The target was mL53, a protein of the large subunit of the mitochondrial ribosome, here from Neoptera and possibly a single domain. Its site comprised an exposed strand, neighboring loops and part of a helix.

Target sequence: MSLPFSGTKSKSAGLVSAIRKQTLLLNLKPVKKVSVKFDPFSQNAATARNFMYYLLSPKIIKTNPLCLVRNEVVNDRSESTIDVSLVNGESVLFKCQNLTVLEIFQQFNKHITPLAPKEEVTEILVTKTDKKKGGKR

Starting minibinder, 92 residues: VEFRPFTDEALRILFDYAMLLSPGVDIDVYMDPESAEEFAEVYRGIAEEEEYDGEIAPKITFTDPGDLLRAIRRILRRRGIDVDDPAFRPEQ

Here is the predicted structure of the unmutated complex.
């Protein structure tokens, strides 16, 4: 359970690898706009800034090049947020005071990424092999 | 909600963040009146007055992160700070 307490409080290679794993699953097709808001000196602003850093990866942006990306900088001590506006008219708000970068991407992949159009056809295989549809002659 | 003036440290943090952004990513900076005047001395973009959280605040939109970088560098220089000086950013 306990991790090494090395001479640095490093964001370990394990954490970066976990974040990268989540970002490789990301699909922005359901997304119309992503807006990050933060106070530069806010304690939770680093989460918002790191989220934007990973989001701007070319692999992720390529999934929807038309997705709008905005940043709002405020110096009013407000808590940092990430607002994801979806093409279906709904939006998702992440409050960075409550979530780490990894958790935000996990939530993104849980609630937003599945809204992308399905490109797999495994459902056809399941429908074809359904032997339970009556079984009676 | 009342905006505070941008301190040297807040400007340093924003400078480092803007270094990570790509062209085409907009940055809206909402300001107190003192910071807005300071930006107006070094940046020729249009500051607009916009409602934020029920109050009117100056806002500048930087559509090129490079413009924000240059503005911050100039502001810090007028404050006697070279953002590129290692002494300004040491972690000893």
């Amino acid at each position: 359970m306990s991790l090494p307490f090395s001479g640095t409080k490093s964001k370990s290679a394990g954490l970066v690898s976990a974040i990268r794993k989540q970002t490789l699953l990301l699909n922005l097709k359901p997304v119309k706009k992503v807006s990050v808001k933060f106070d530069p000196f806010s304690q939770n602003a680093a989460t918002a800034r790191n989220f934007m850093y990973y989001l701007l990866s070319p692999k992720i942006i390529k999934t929807n090049p038309l997705c709008l990306v905005r940043n709002e900088v405020v110096n009013d001590r407000s808590e940092s947020t990430i607002d994801v506006s979806l093409v279906n008219g709904e939006s998702v708000l992440f409050k960075c005071q409550n979530l780490t970068v990894l958790e935000i991407f996990q939530q993104f992949n849980k609630h937003i990424t599945p809204l992308a159009p399905k490109e797999e056809v495994t459902e056809i295989l399941v429908t074809k092999t359904d032997k339970k549809k009556g079984g009676k002659r | 909600v009342e905006f505070r003036p941008f301190t040297d440290e807040a400007l340093r943090i924003l400078f480092d963040y803007a270094m990570l952004l790509s062209p085409g990513v907009d940055i809206d900076v909402y300001m107190d009146p003192e910071s807005a005047e300071e930006f107006a001395e070094v940046y020729r973009g249009i500051a607009e007055e916009e409602e934020y959280d029920g109050e009117i605040a100056p806002k500048i939109t930087f559509t090129d992160p490079g413009d924000l970088l240059r503005a911050i560098r100039r502001i810090l220089r007028r404050r006697g700070i070279d953002v590129d000086d290692p002494a300004f950013r040491p972690e000893q």

The binder paired a strand with the target's Asn71 to Val73, laid its N-terminal loop along target Val74 to Arg77, and set its first helix against target Phe38, Pro40 and Phe41. All structures and binding effects here came from computation, not measurement. Each step changed the template, meaning the best design so far.

Step 1 changed valine 1 to glutamine and aspartate 28 to asparagine. Predicted binding improved, and both entered the template. On the binder's strand, Asp28 had sat near the like charge of target Glu72. Neutral Asn28 kept the backbone pairing and hydrogen-bonded to Glu72, as did binder Tyr30. Gln1 only grazed target Asp76, so relief of repulsion seemed the likelier cause, though neither change was tested alone.

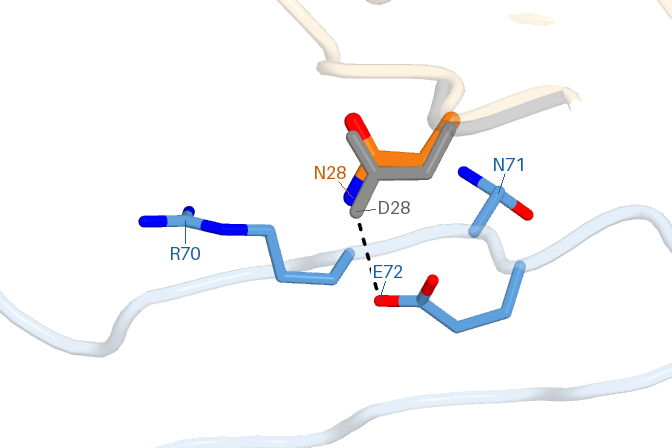
Aspartate 28 to asparagine near target Arg70, Asn71 and Glu72, with the old side chain gray, the new one orange and target residues blue. The close-ups each come from a single predicted structure, whose polar contacts are dashed; only those that persist from model to model count as bonds in the text.

Step 2 changed alanine 10 to isoleucine and leucine 20 to tryptophan, both in the first helix. Predicted binding was about the same, so the template stayed. Ile10 touched target Pro40 and Phe41 as alanine had. Trp20 added packing against target Met52 and Tyr53, while binder Asp26 lost a hydrogen bond to target Asn71.

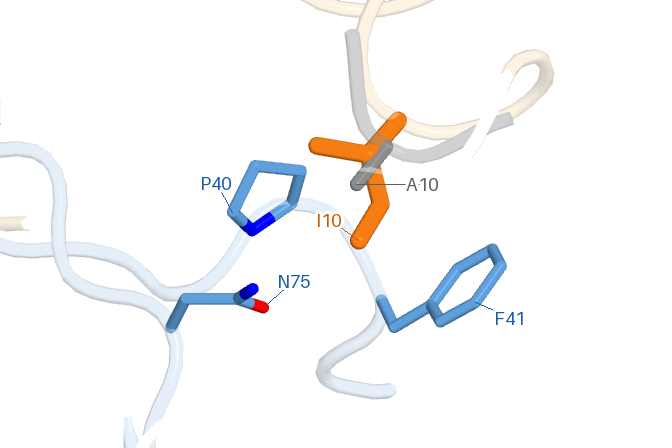
Alanine 10 to isoleucine beside target Pro40, Phe41 and Asn75.

In step 3, arginine 4 to tyrosine left predicted binding essentially unchanged and was not kept. It removed a positive charge near target Arg77 and spread a ring over Asn75 to Arg77. The backbone hydrogen bonds to target Asn75 persisted, and perhaps mattered more than either side chain.

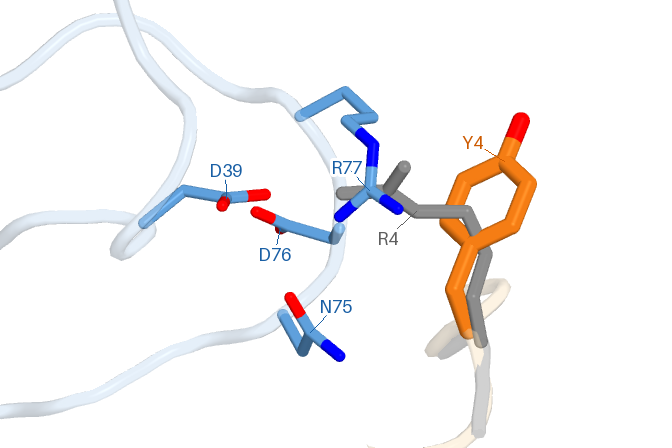
Arginine 4 to tyrosine near target Asn75, Asp76 and Arg77.

Step 4, tyrosine 17 to phenylalanine, was strongly disfavored by the calculation. From the first helix, Tyr17 had nestled among target Phe38, Arg49 and Met52 and hydrogen-bonded to Asn71. Removing just its hydroxyl cost that bond and the Met52 contact, and binder Ile27 stopped packing against Asn71. The hydroxyl apparently anchored this part of the interface.

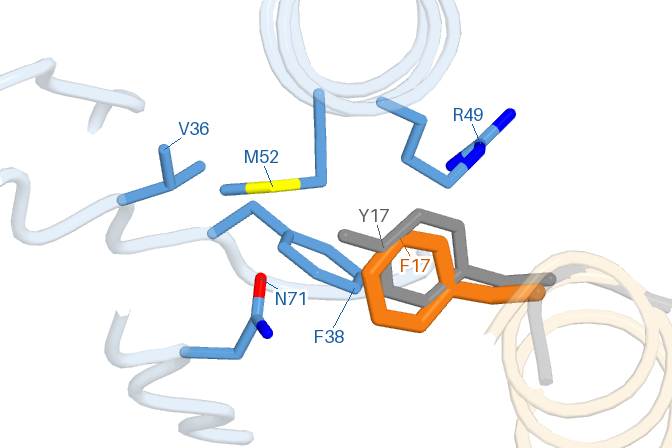
Tyrosine 17 to phenylalanine among target Phe38, Arg49, Met52 and Asn71.

Step 5 changed tyrosine 17 to tryptophan, giving what was expected to be a weaker binder. The larger ring reached target Val73, and binder Leu14 gained packing against target Phe38 and Pro40. Yet the Asn71 hydrogen bond and Met52 contact were again missing, and extra nonpolar contact seemed unable to replace them.

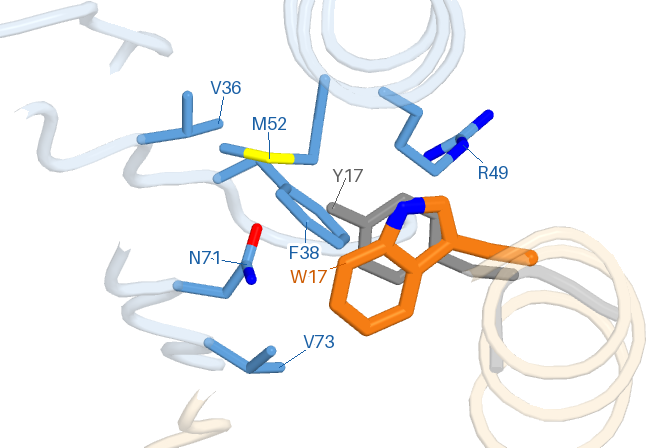
Tyrosine 17 to tryptophan among target Phe38, Arg49, Met52, Asn71 and Val73.

Step 6 combined isoleucine 13 to glutamate, leucine 20 to glycine and valine 29 to phenylalanine. Predicted binding was reduced. Glu13 traded packing against target Pro40 and Phe41 for a salt bridge to Arg49, Gly20 hardly met the target, and Phe29 still touched target Val73. Lost nonpolar cover or a helix loosened by glycine could each have been responsible.

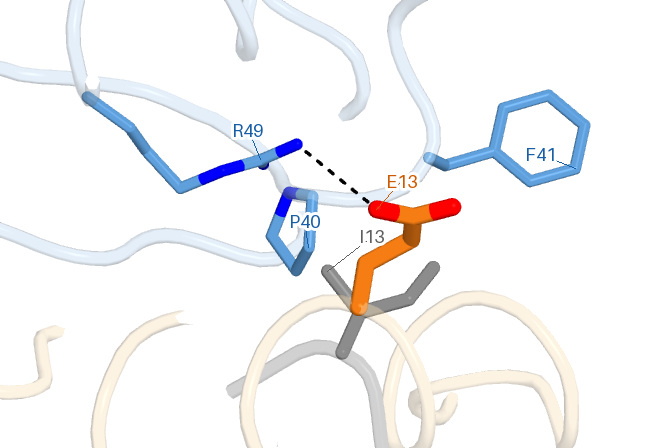
Isoleucine 13 to glutamate near target Pro40, Phe41 and Arg49.

Step 7 combined arginine 4 to tyrosine, aspartate 26 to glutamate and alanine 57 to valine. The result was superior by the score and became the template. Glu26, just before the binder's strand, kept the salt bridge to target Arg70 and added packing against it. Tyr4 made the same contacts as when it was neutral alone, and Val57 had no lasting target contact. The longer glutamate may have helped, but its share was not isolated.

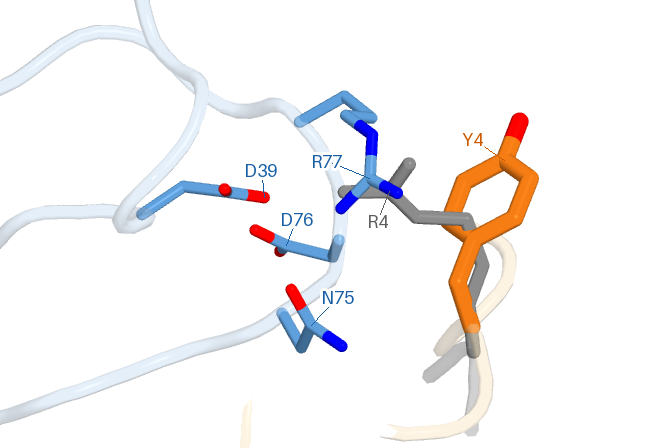
Arginine 4 to tyrosine, shown with target Asp39, Asn75, Asp76 and Arg77.

Step 8, alanine 10 to arginine, was predicted to diminish binding sharply. Arg10 kept alanine's contact with target Phe41 and added a salt bridge to Asp39 and a hydrogen bond to Asn75. However, binder Pro5 lost its backbone hydrogen bond to Asn75, and Tyr4 its packing there. The long, charged side chain may have disturbed the N-terminal loop's seating.

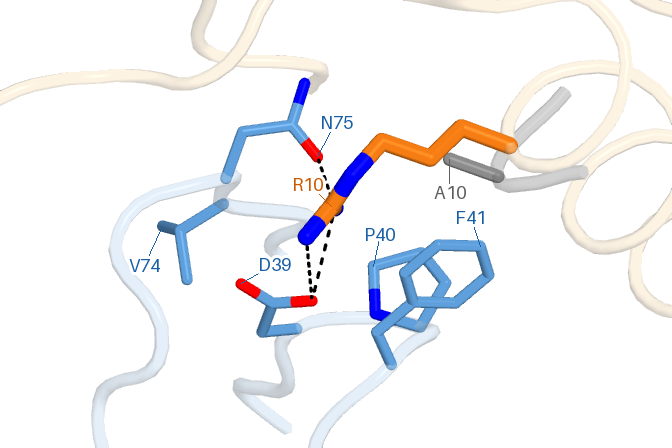
Alanine 10 to arginine near target Asp39, Phe41 and Asn75.

Step 9 changed leucine 21 to glutamate and glutamate 26 to arginine, and the pair was inferior by the score. Arg26 replaced the salt bridge to target Arg70 with a like-charge encounter and lost one hydrogen bond to Asn71. Glu21, like leucine, only brushed target Met52, Leu56 and Asn71. Repulsion was a plausible cause, though charge near those nonpolar residues may also have hurt.

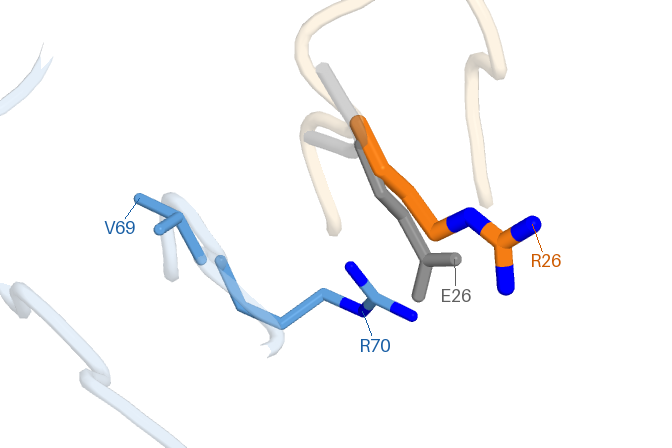
Glutamate 26 to arginine beside target Val69 and Arg70.

With leucine 20 to isoleucine in step 10, predicted binding held roughly level, and the template was retained. Ile20 packed against target Tyr53, which leucine had only skimmed, and binder Val25 and Glu26 gained contacts with target Val69. Extra contact at this edge seemed to count for little.

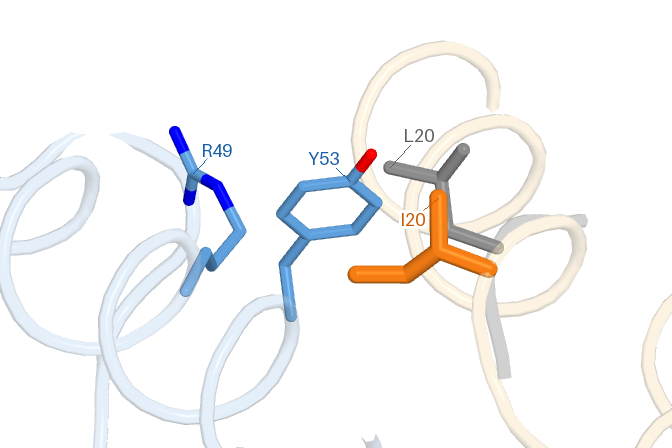
Leucine 20 to isoleucine near target Arg49 and Tyr53.

Step 11 changed phenylalanine 6 to tyrosine and alanine 10 to leucine. The variant was expected to be a much weaker binder. Phe6 had rested against target Asn75 and Ala10 against Phe41, but the variant could not be placed reliably, leaving no new contacts to read. Crowding was possible, although isoleucine had earlier been tolerated at position 10.

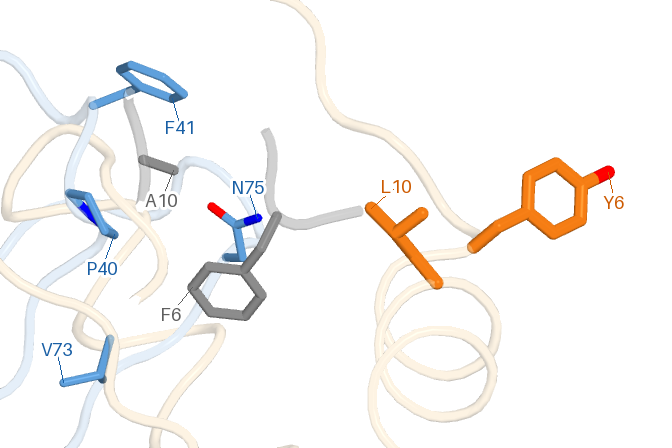
Phenylalanine 6 to tyrosine and alanine 10 to leucine, overlaid on the template's pose near target Pro40, Phe41, Val73 and Asn75.

Step 12, tyrosine 4 to glutamine, was favored by the calculation and carried forward. Gln4 kept both backbone hydrogen bonds to target Asn75 and the contact with Arg77, while giving up packing against Asn75 and Asp76. The contacts did not explain the gain, though a flexible, neutral side chain may have suited this polar loop.

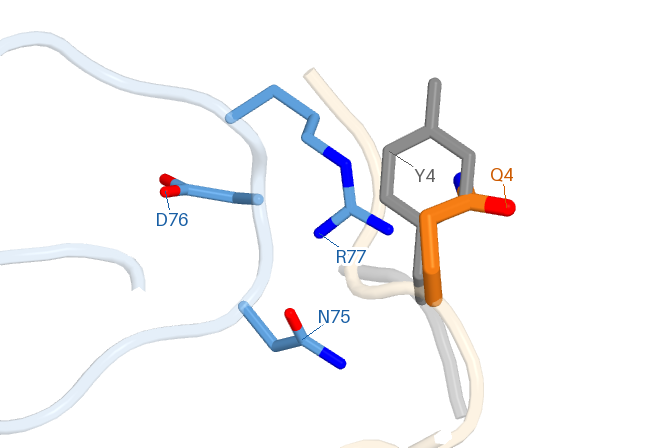
Tyrosine 4 to glutamine beside target Asn75, Asp76 and Arg77.

Step 13 changed phenylalanine 3 to tyrosine and leucine 14 to tyrosine. Predicted binding fell steeply. Phe3 had lain along target Val74 to Asp76, and Leu14 against Val73. No dependable arrangement emerged for the variant, so a poor fit for added bulk or hydroxyls remained conjecture.

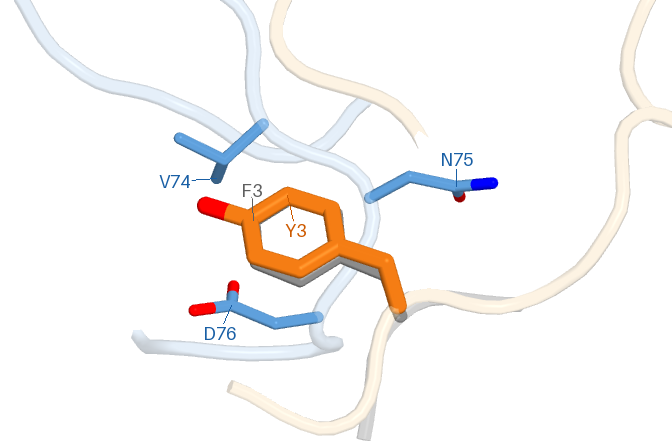
Phenylalanine 3 to tyrosine near target Val74, Asn75 and Asp76.

In step 14, leucine 21 to tyrosine was heavily disfavored by the calculation. Reaching in from the loop after the first helix, Tyr21 packed against target Met52 and hydrogen-bonded to Asn71, both of which leucine had scarcely touched. Binder Tyr17 lost those very interactions, suggesting that the new ring competed with the existing anchor.

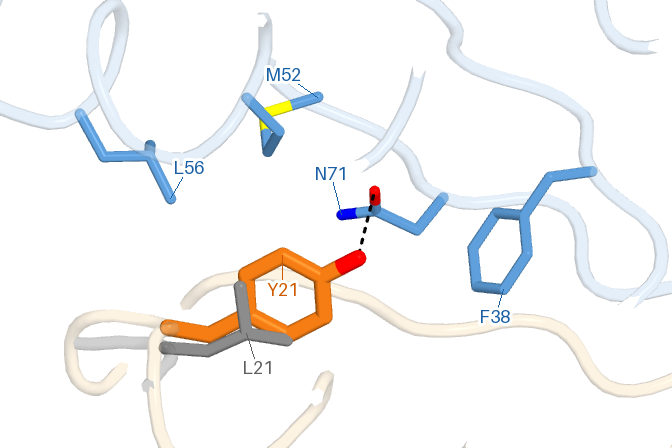
Leucine 21 to tyrosine among target Phe38, Met52, Leu56 and Asn71.

Step 15, glutamate 9 to methionine, made little difference to predicted binding and was dropped. Both side chains leaned from the first helix onto target Phe41, a contact that seemed indifferent to their charge.

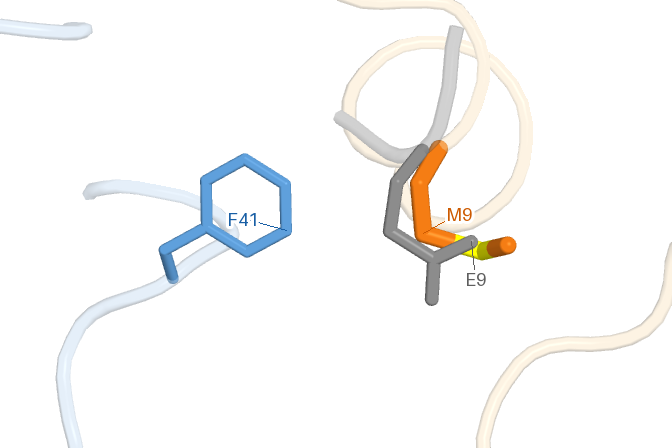
Glutamate 9 to methionine beside target Phe41.

Step 16 changed glutamate 2 to phenylalanine and glutamate 26 to isoleucine. The variant was about even by the score and was not adopted. Position 2 stayed at the fringe of target Asn75 and Asp76. Ile26 lost the salt bridge but still packed against target Arg70 and kept both backbone hydrogen bonds to Asn71, suggesting the bridge was dispensable.

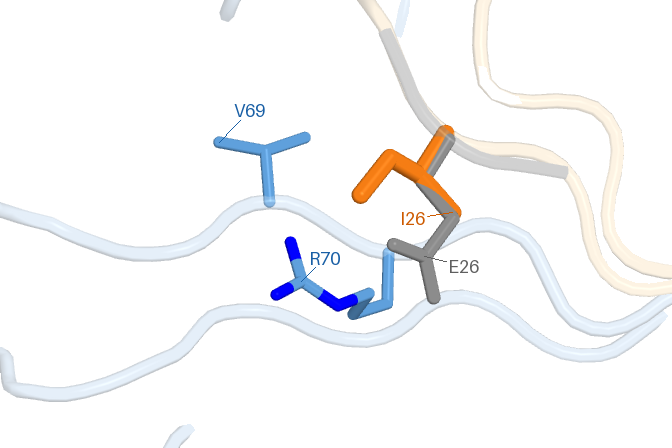
Glutamate 26 to isoleucine beside target Val69 and Arg70.

The best design was the template from step 12, carrying Gln1, Gln4, Glu26, Asn28 and Val57. It had a confidently modelled interface and was expected to be a far stronger binder than the start.

Final sequence: QEFQPFTDEALRILFDYAMLLSPGVEINVYMDPESAEEFAEVYRGIAEEEEYDGEIVPKITFTDPGDLLRAIRRILRRRGIDVDDPAFRPEQ

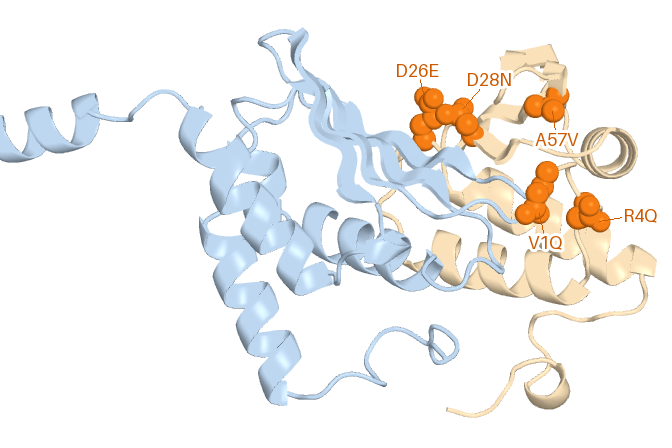
The final complex, with the target pale blue, the binder pale orange and side chains that differ from the start as orange spheres.

Overall, the predictions favored a binder whose backbone bonded to target Asn71, Val73 and Asn75, with tyrosine at position 17 packing against the target's Phe38, Arg49 and Met52 and hydrogen-bonding to its Asn71. They preferred glutamine at position 4 and, within combined changes, neutral asparagine at 28 facing target Glu72 and glutamate at 26 beside target Arg70, where isoleucine also served.

The favored design kept nonpolar side chains at positions 3, 6, 10, 13 and 14, against the target's Pro40, Phe41 and Val73 to Asp76. The calculations argued against arginine at 10, tyrosine at 21 and, less directly, positive charge at 26. New salt bridges or hydrogen bonds were disfavored when they came at the expense of the existing anchors on target Asn71 and Asn75.